User: The target is a CC-NBS-LRR protein from Rosaceae, possibly just one domain of it: MHTLLPSLEYLHIDSCPELESFPEGGLPPALKLLDFGCNKKLYASSKQWGLERLNSLVALSIIFEECEDIVDSFPEEGLLPTTLAHLHLSNHLNLTMLDGKELLHLKSLKCLIISNCPKLKCFPEGLPTALSRLEIAKCPLLEQRCEREKGEDWPKISHIPAIYICD

The starting binder is a nanobody: QVQLVETGGGLVQAGGSLRLSCATSGFVFVINIEGWYRQAPGKERELVASINILDTTKYADSVKGRFTISRDNAKNTISLEMNSLKPDDTAVYYCNITQYGYKRRTNWGQGTQVTVSS

In silico complex, binder last:
């Protein structure tokens, strides 16, 4: 680490077949923006990621790759820090359910983006109240249930000022 | 695909003001940087101003104090307020988004001409 550089604000980690866990010592504790590719092996160590201890983390993007046979709900208990304001999940091909109780712990969550989660069936009751932007892309089951003013899940999201749904 | 549409360019006398606007549509990864670049004839395209999702801004030295970038997330727009314009500000101005995720992706608008006459 160069002492002449300010603290690292943004980290991108490519998915790698041999990457089974984040390094010992964890991710930089001052990190504000994190995105990474996540395969099955990395996800298996998710309790050791330490994201809940990243108290400066504001934005997180996870792009799943080749993650068949992983747990079909997200987020797992205690996975995400409560400081999180922006969350993007992409390519979770096994995801059928969002854990509403865990999402409610994200008191600062302002933006939720879900893309290419073809098995995600519905939103849970009681999405975080700070949520001001919801984007859904390539989630055909969820899109059907969120049809504006007609879908069964529309009452769960209609309070959100900015809702974008696209193929 | 992300699409970017600029408006607000034109001809203005030195010392005047213009406001550029850029409408963003399409799917956007949550971690991104949006901004304005410009290219004068015979020169390289250069950064003018940028803003990230944390509202952290960055300006070229040549425009600090005169230009202001802002974002309206409800309307998916970014704007560049340009004050105290100089003939050296004459260029085509491009709206830009750089998305960070699995693959870094950059998208550009078609550009809008700004001409500052002396």
């Amino acid at each position: 680490m160069h002492t002449l550089l300010p603290s690292l604000e943004y980290l991108h980690i490519d998915s790698c077949p041999e990457l089974e866990s984040f390094p010992e010592g964890g991710l930089p504790p001052a990190l504000k923006l994190l995105d990474f590719g996540c395969n099955k092996k990395l996800y298996a160590s998710s309790k050791q990621w330490g994201l809940e201890r990243l108290n400066s983390l504001v934005a997180l993007s996870i792009i799943f790759e080749e993650c068949e046979d992983i747990v079909d709900s997200f987020p797992e208990e205690g996975l995400l820090p409560t400081t999180l304001a922006h969350l993007h999940l992409s390519n979770h091909l096994n995801l059928t359910m969002l854990d509403g109780k865990e999402l409610l712990h994200l008191k600062s969550l302002k933006c939720l983006i879900i893309s290419n989660c073809p098995k995600l069936k519905c939103f849970p009751e009681g999405l975080p109240t700070a949520l001001s932007r919801l984007e859904i892309a390539k989630c055909p089951l969820l899109e059907q249930r969120c049809e504006r003013e007609k879908g069964e899940d529309w009452p769960k999201i209609s309070h959100i000022p900015a809702i974008y749904i696209c193929d | 695909q992300v699409q970017l549409v600029e408006t607000g360019g034109g001809l203005v006398q030195a010392g005047g003001s213009l406001r550029l606007s850029c409408a963003t549509s399409g799917f956007v990864f949550v971690i991104n940087i949006e901004g304005w670049y410009r290219q004068a004839p015979g020169k390289e395209r250069e950064l003018v101003a940028s803003i990230n999702i944390l509202d952290t801004t960055k300006y070229a030295d040549s425009v600090k104090g005169r230009f202001t970038i802002s974002r309206d997330n409800a309307k998916n727009t970014i704007s560049l307020e340009m004050n105290s314009l100089k003939p050296d500000d004459t260029a085509v101005y491009y709206c830009n988004i750089t998305q960070y995720g699995y693959k870094r992706r950059t998208n550009w608008g078609q550009g809008t001409q700004v001409t500052v006459s002396s």

Where is the site?

Model: It is mostly a face of target strands, with nonpolar L33, A59 and I113, aromatic Y10 and Y164, and polar or charged D35, S61, H86, H88, R133 and E135. Numbering runs sequentially along each chain, without an antibody scheme. All structures and binding outcomes here are computed, not measured. Each variant is compared with the parent, the best design so far. The starting nanobody has no reliable pose.

User: Is binding diminished with N to K at position 52, in the binder's CDR2?

Model: Yes, it is predicted to fall. Lysine adds length and positive charge, but neither version docks convincingly, so no contact explains the loss. N52 stays.

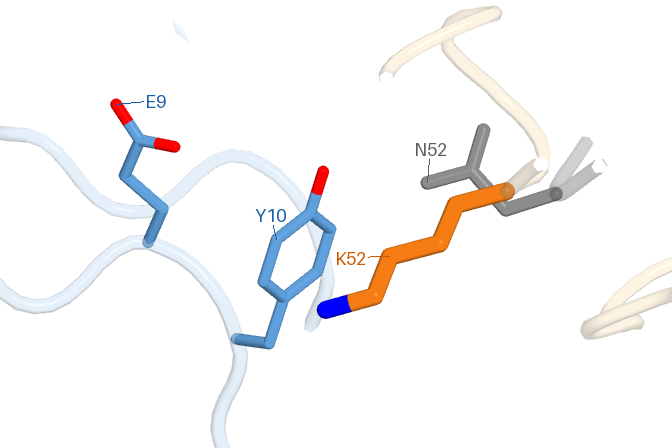
N to K at position 52 near target E9 and Y10, with the old side chain gray, the new orange and target residues blue. Here and below, any dashes link polar atoms that lie close in one sampled model; the text follows the consensus of the predictions, so the two can differ.

User: In which direction do Y to F at position 100 and G to N at position 101 push binding?

Model: Nowhere much, by prediction. These CDR3 mutations remove a hydroxyl and add a small amide, yet the pose remains uncertain. Neither is kept.

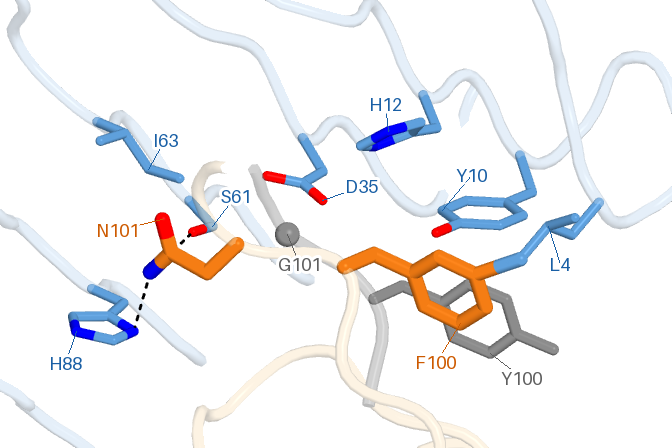
Y to F at position 100 and G to N at position 101, with target Y10, H12 and D35.

User: True or false: F to Y at position 29 plus Y to D at position 102 makes a weaker binder.

Model: False; predicted binding barely shifts. Contacts do emerge: in CDR1, Y29 hydrogen-bonds to target S61 and rests against H88, while in CDR3, D102 grazes target I63. They bring no net gain, and the parent stands.

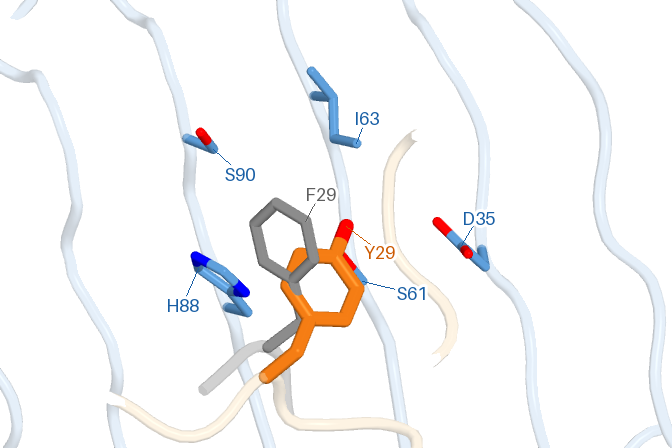
F to Y at position 29, with target S61 and H88.

User: Are V to I at position 28 and I to N at position 31 worth making?

Model: Not for binding; no change is expected. In CDR1, the I28 backbone hydrogen-bonds to target E135, while N31 meets target L33 and bonds to D35. The parent has no dependable contacts for comparison, and neither mutation is retained.

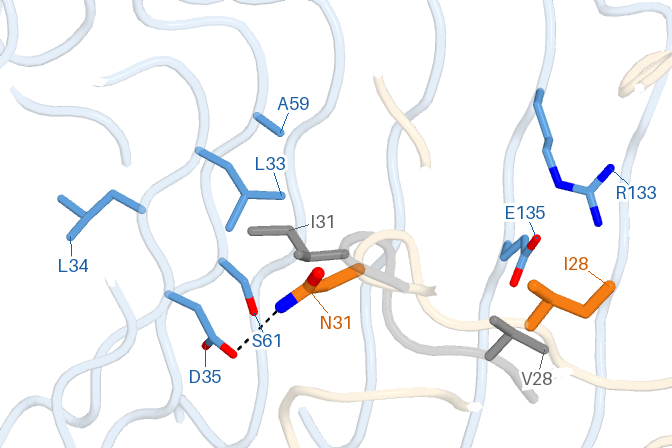
V to I at position 28 and I to N at position 31, with target L33, D35 and E135.

User: Do F to H at position 29 and T to I at position 98 reduce the binder's hold?

Model: No, the modelled hold becomes firmer. A pose emerges with H29 hydrogen-bonded to target S61 and lying against H88, which suits a polar ring. I98, in CDR3, makes no lasting target contact. Y29 makes the same contacts as H29 without a gain, though with a different partner mutation, so the credit belongs to the pair. This becomes the parent.

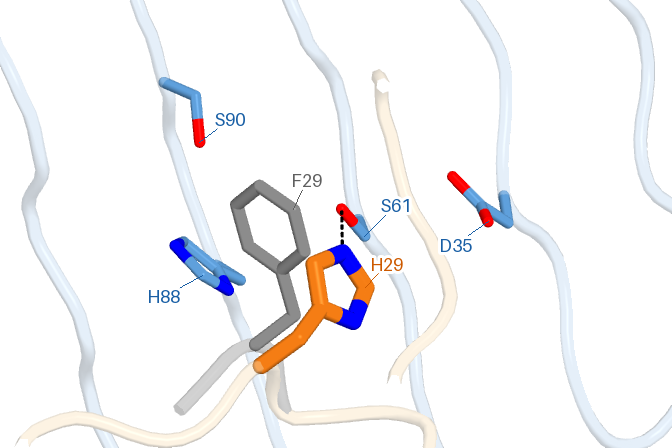
F to H at position 29, with target D35, S61 and H88.

User: Is binding worse or better with G to S at position 101?

Model: Worse, in the prediction. The parent's G101 backbone hydrogen-bonds to target D35; with serine, the whole pose becomes uncertain. Glycine may permit a backbone shape that helps this pose, so it stays.

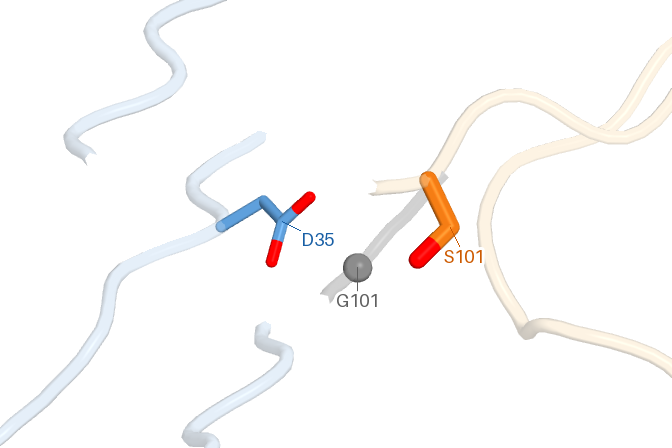
G to S at position 101, with target D35.

User: Is binding diminished with K to N at position 58 and Y to R at position 102?

Model: No, it is predicted to improve. Y102 lies against target I63 and E65, whereas R102 forms a salt bridge with E65. Position 58, in CDR2, stays off the target. Binder I33 gains packing against target L4 and L5, and binder N52 against L5, although the backbone bonds from binder V28 and G101 disappear. Charge pairing plausibly helps, but is not isolated. Both mutations carry forward.

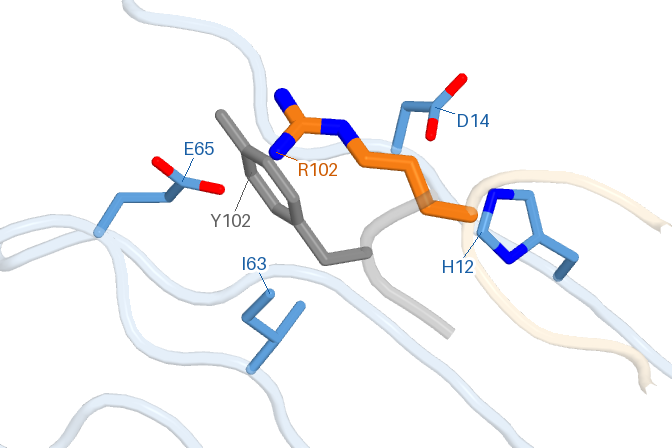
Y to R at position 102, with target I63 and E65.

User: Which way does T to N at position 56 push binding?

Model: Predicted binding stays put. T56, in CDR2, has no consistent contact, and N56 only brushes target E9, suggesting a peripheral position. The parent keeps threonine.

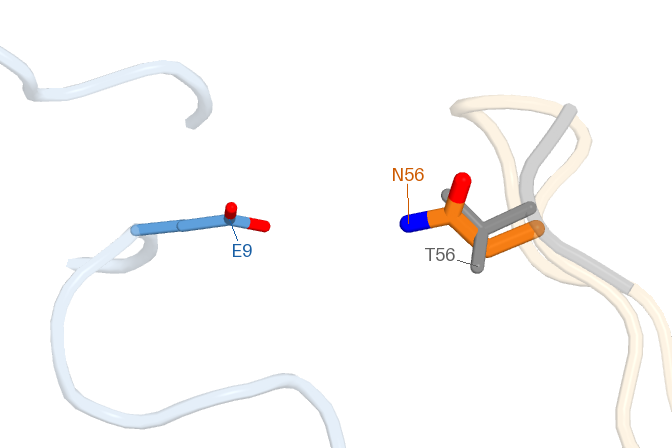
T to N at position 56, with target E9.

User: True or false: V to I at position 30 plus Y to R at position 100 weakens binding.

Model: True, as modelled. V30, in CDR1, sits against target H86, H88 and I113, and the larger I30 also reaches A59, L60, S61 and L87. R100 still touches target Y10 but loses tyrosine's packing and backbone hydrogen bond with target L5. Binder I33 and N52 also lose their leucine contacts. These losses may outweigh the wider packing, and the pair is dropped.

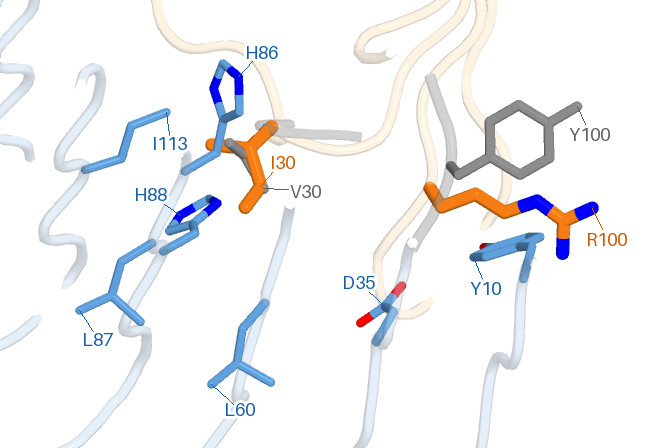
V to I at position 30 and Y to R at position 100, with target Y10, H86, H88 and I113.

User: Is it worth trying Y to D at position 100 with R to K at position 102?

Model: Probably not; predicted binding falls sharply. Y100's contacts with target L5 and Y10 and R102's bridge to target E65 give way to an unreliable pose. Lysine preserves the charge, whereas aspartate replaces a broad ring with a short acid, making it the likelier cause, though unproven. Neither is kept.

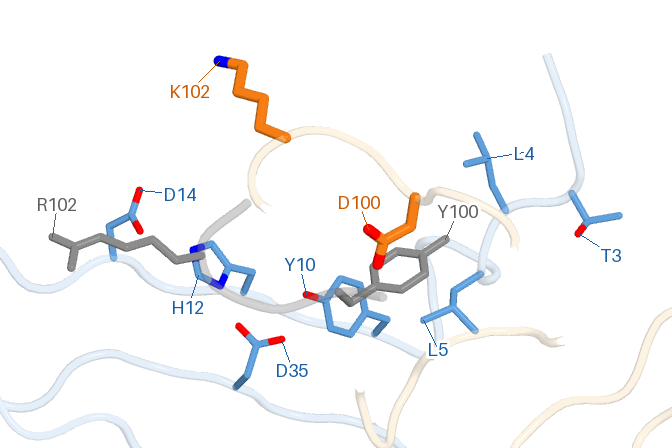
Y to D at position 100 and R to K at position 102, laid onto the parent's pose, with target L5 and Y10.

User: Do Y to K at position 100 and R to F at position 102 loosen the hold?

Model: Yes, the computed hold is reduced. K100 touches target Y10 but not L5, and F102 trades the salt bridge for packing against target I63. Binder I33 and N52 again lose the target leucines. Either mutation could be responsible, and the parent remains.

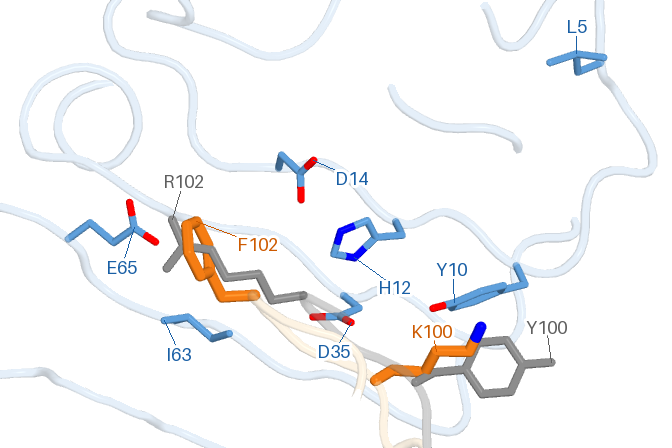
Y to K at position 100 and R to F at position 102, with target L5, Y10, I63 and E65.

User: Is binding worse or better with I to N at position 31 and G to R at position 101?

Model: Worse, by prediction. I31 nestles against target Y10, L33 and A59; N31 exchanges that for a hydrogen bond and contact with D35. G101 only skims the target, while R101 reaches target I63 and bonds to H88 and S90. Binder L54 and T56 gain target Y10, but binder V30 loses I113, and binder I33 loses L4 and L5. The new bonds apparently cannot repay the lost nonpolar packing, so both mutations are discarded.

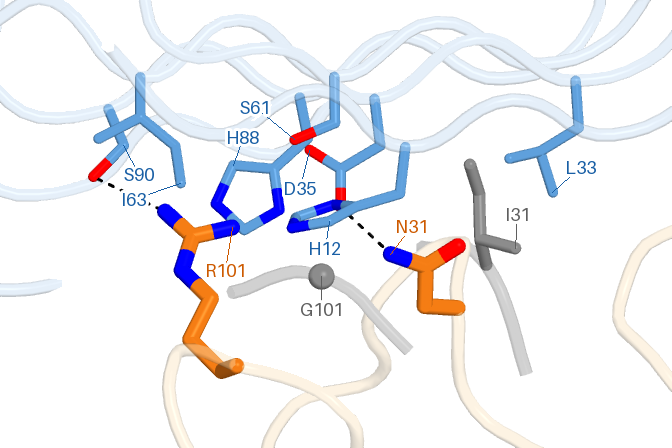
I to N at position 31 and G to R at position 101, with target L33, D35, H88 and S90.

User: Is binding diminished with V to G at position 30 and I to L at position 33?

Model: Yes, a large drop is predicted. Lacking a side chain, G30 hardly reaches target H88 and I113. Binder L33, in CDR1, loses isoleucine's contacts with target T3, L4 and L5. The pose shifts, making some new contacts but breaking the bond from binder H29 to target S61. Removing two nonpolar supports together probably explains the fall. The parent stays.

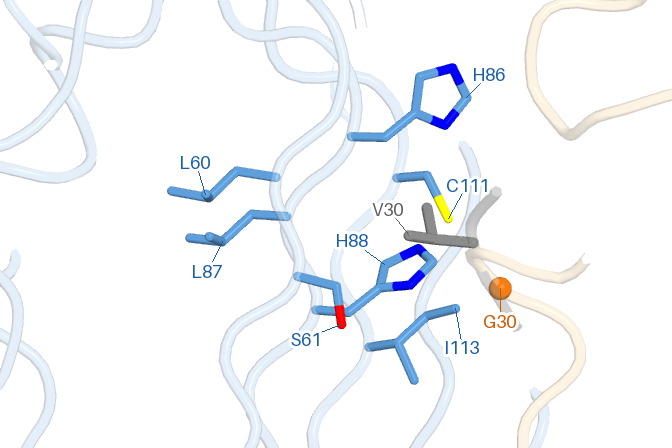
V to G at position 30, with target H86, H88 and I113.

User: In which direction does V to E at position 28 push binding?

Model: Upward, in the prediction. V28 grazes target I113 and E135, and E28 merely grazes H88, so its own contacts do not explain the gain. Elsewhere, binder framework residue T24 gains hydrogen bonding to target R133, and binder S25 meets target Y164. Binder F27 loses target A137, and Y100 loses its bond to target L5. Glutamate may act indirectly by reseating the loop. This becomes the parent.

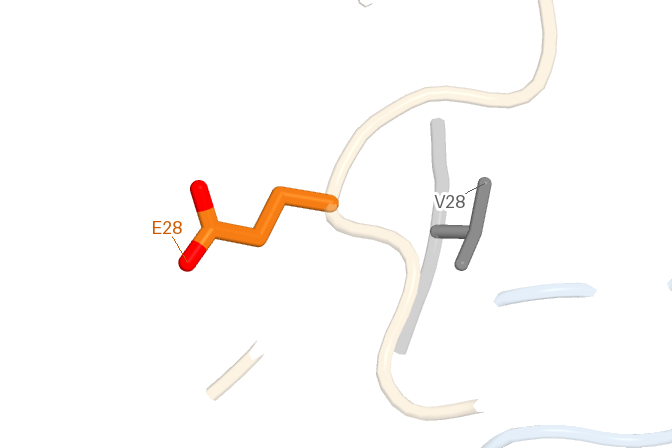
V to E at position 28, with the old binder laid onto the new pose.

User: True or false: N to M at position 58 plus Y to V at position 100 makes a weaker binder.

Model: True; weaker binding is predicted. Position 58 remains off the target. V100 still meets target Y10, but binder V30 loses target L87 and binder I31 loses L34. A smaller side chain at 100 may support the pose less well, although methionine's part is unknown. Neither is kept.

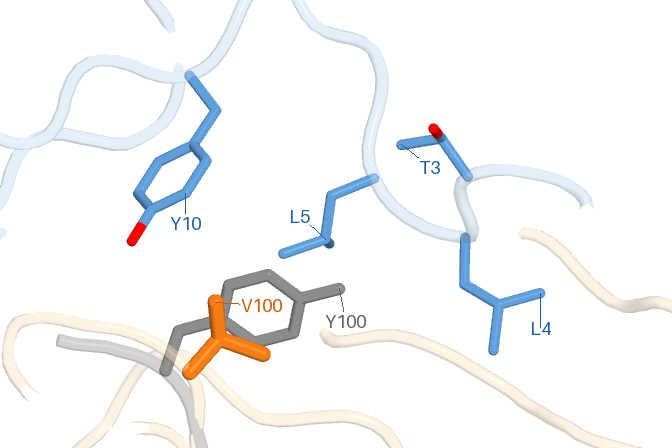
Y to V at position 100, with target L5 and Y10.

User: Which design is best overall?

Model: The one carrying E28, H29, N58, I98 and R102: QVQLVETGGGLVQAGGSLRLSCATSGFEHVINIEGWYRQAPGKERELVASINILDTTNYADSVKGRFTISRDNAKNTISLEMNSLKPDDTAVYYCNIIQYGRKRRTNWGQGTQVTVSS

Its predicted binding is far better than the start's, with moderate confidence in the interface.

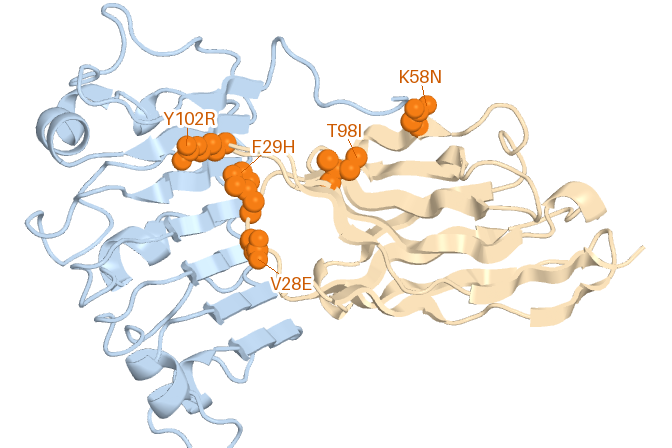
The final complex, with the target pale blue, the binder pale orange and side chains that differ from the start as orange spheres.

User: What does this target want from a binder?

Model: The predictions favor an interface centered on CDR1: a polar ring at 29 bonding to target S61, and branched nonpolar side chains at 30, against target H86, L87, H88 and I113, and at 31, against target Y10, L33 and L34. Nonpolar I53 and L54 in CDR2 also cover target L33. At one edge, binder T24 and N76 hydrogen-bond to target R133, and the G26 and F27 backbones to target E135.

They also favor glutamate at 28, isoleucine at 33, tyrosine at 100 against target Y10, glycine at 101 and arginine at 102, although the E65 salt bridge is not among the final model's main contacts. They disfavor lysine at 52 and serine at 101 and, on the less certain evidence of paired mutations, a charged or small residue at 100 and trading away nonpolar packing at 30, 31 or 33.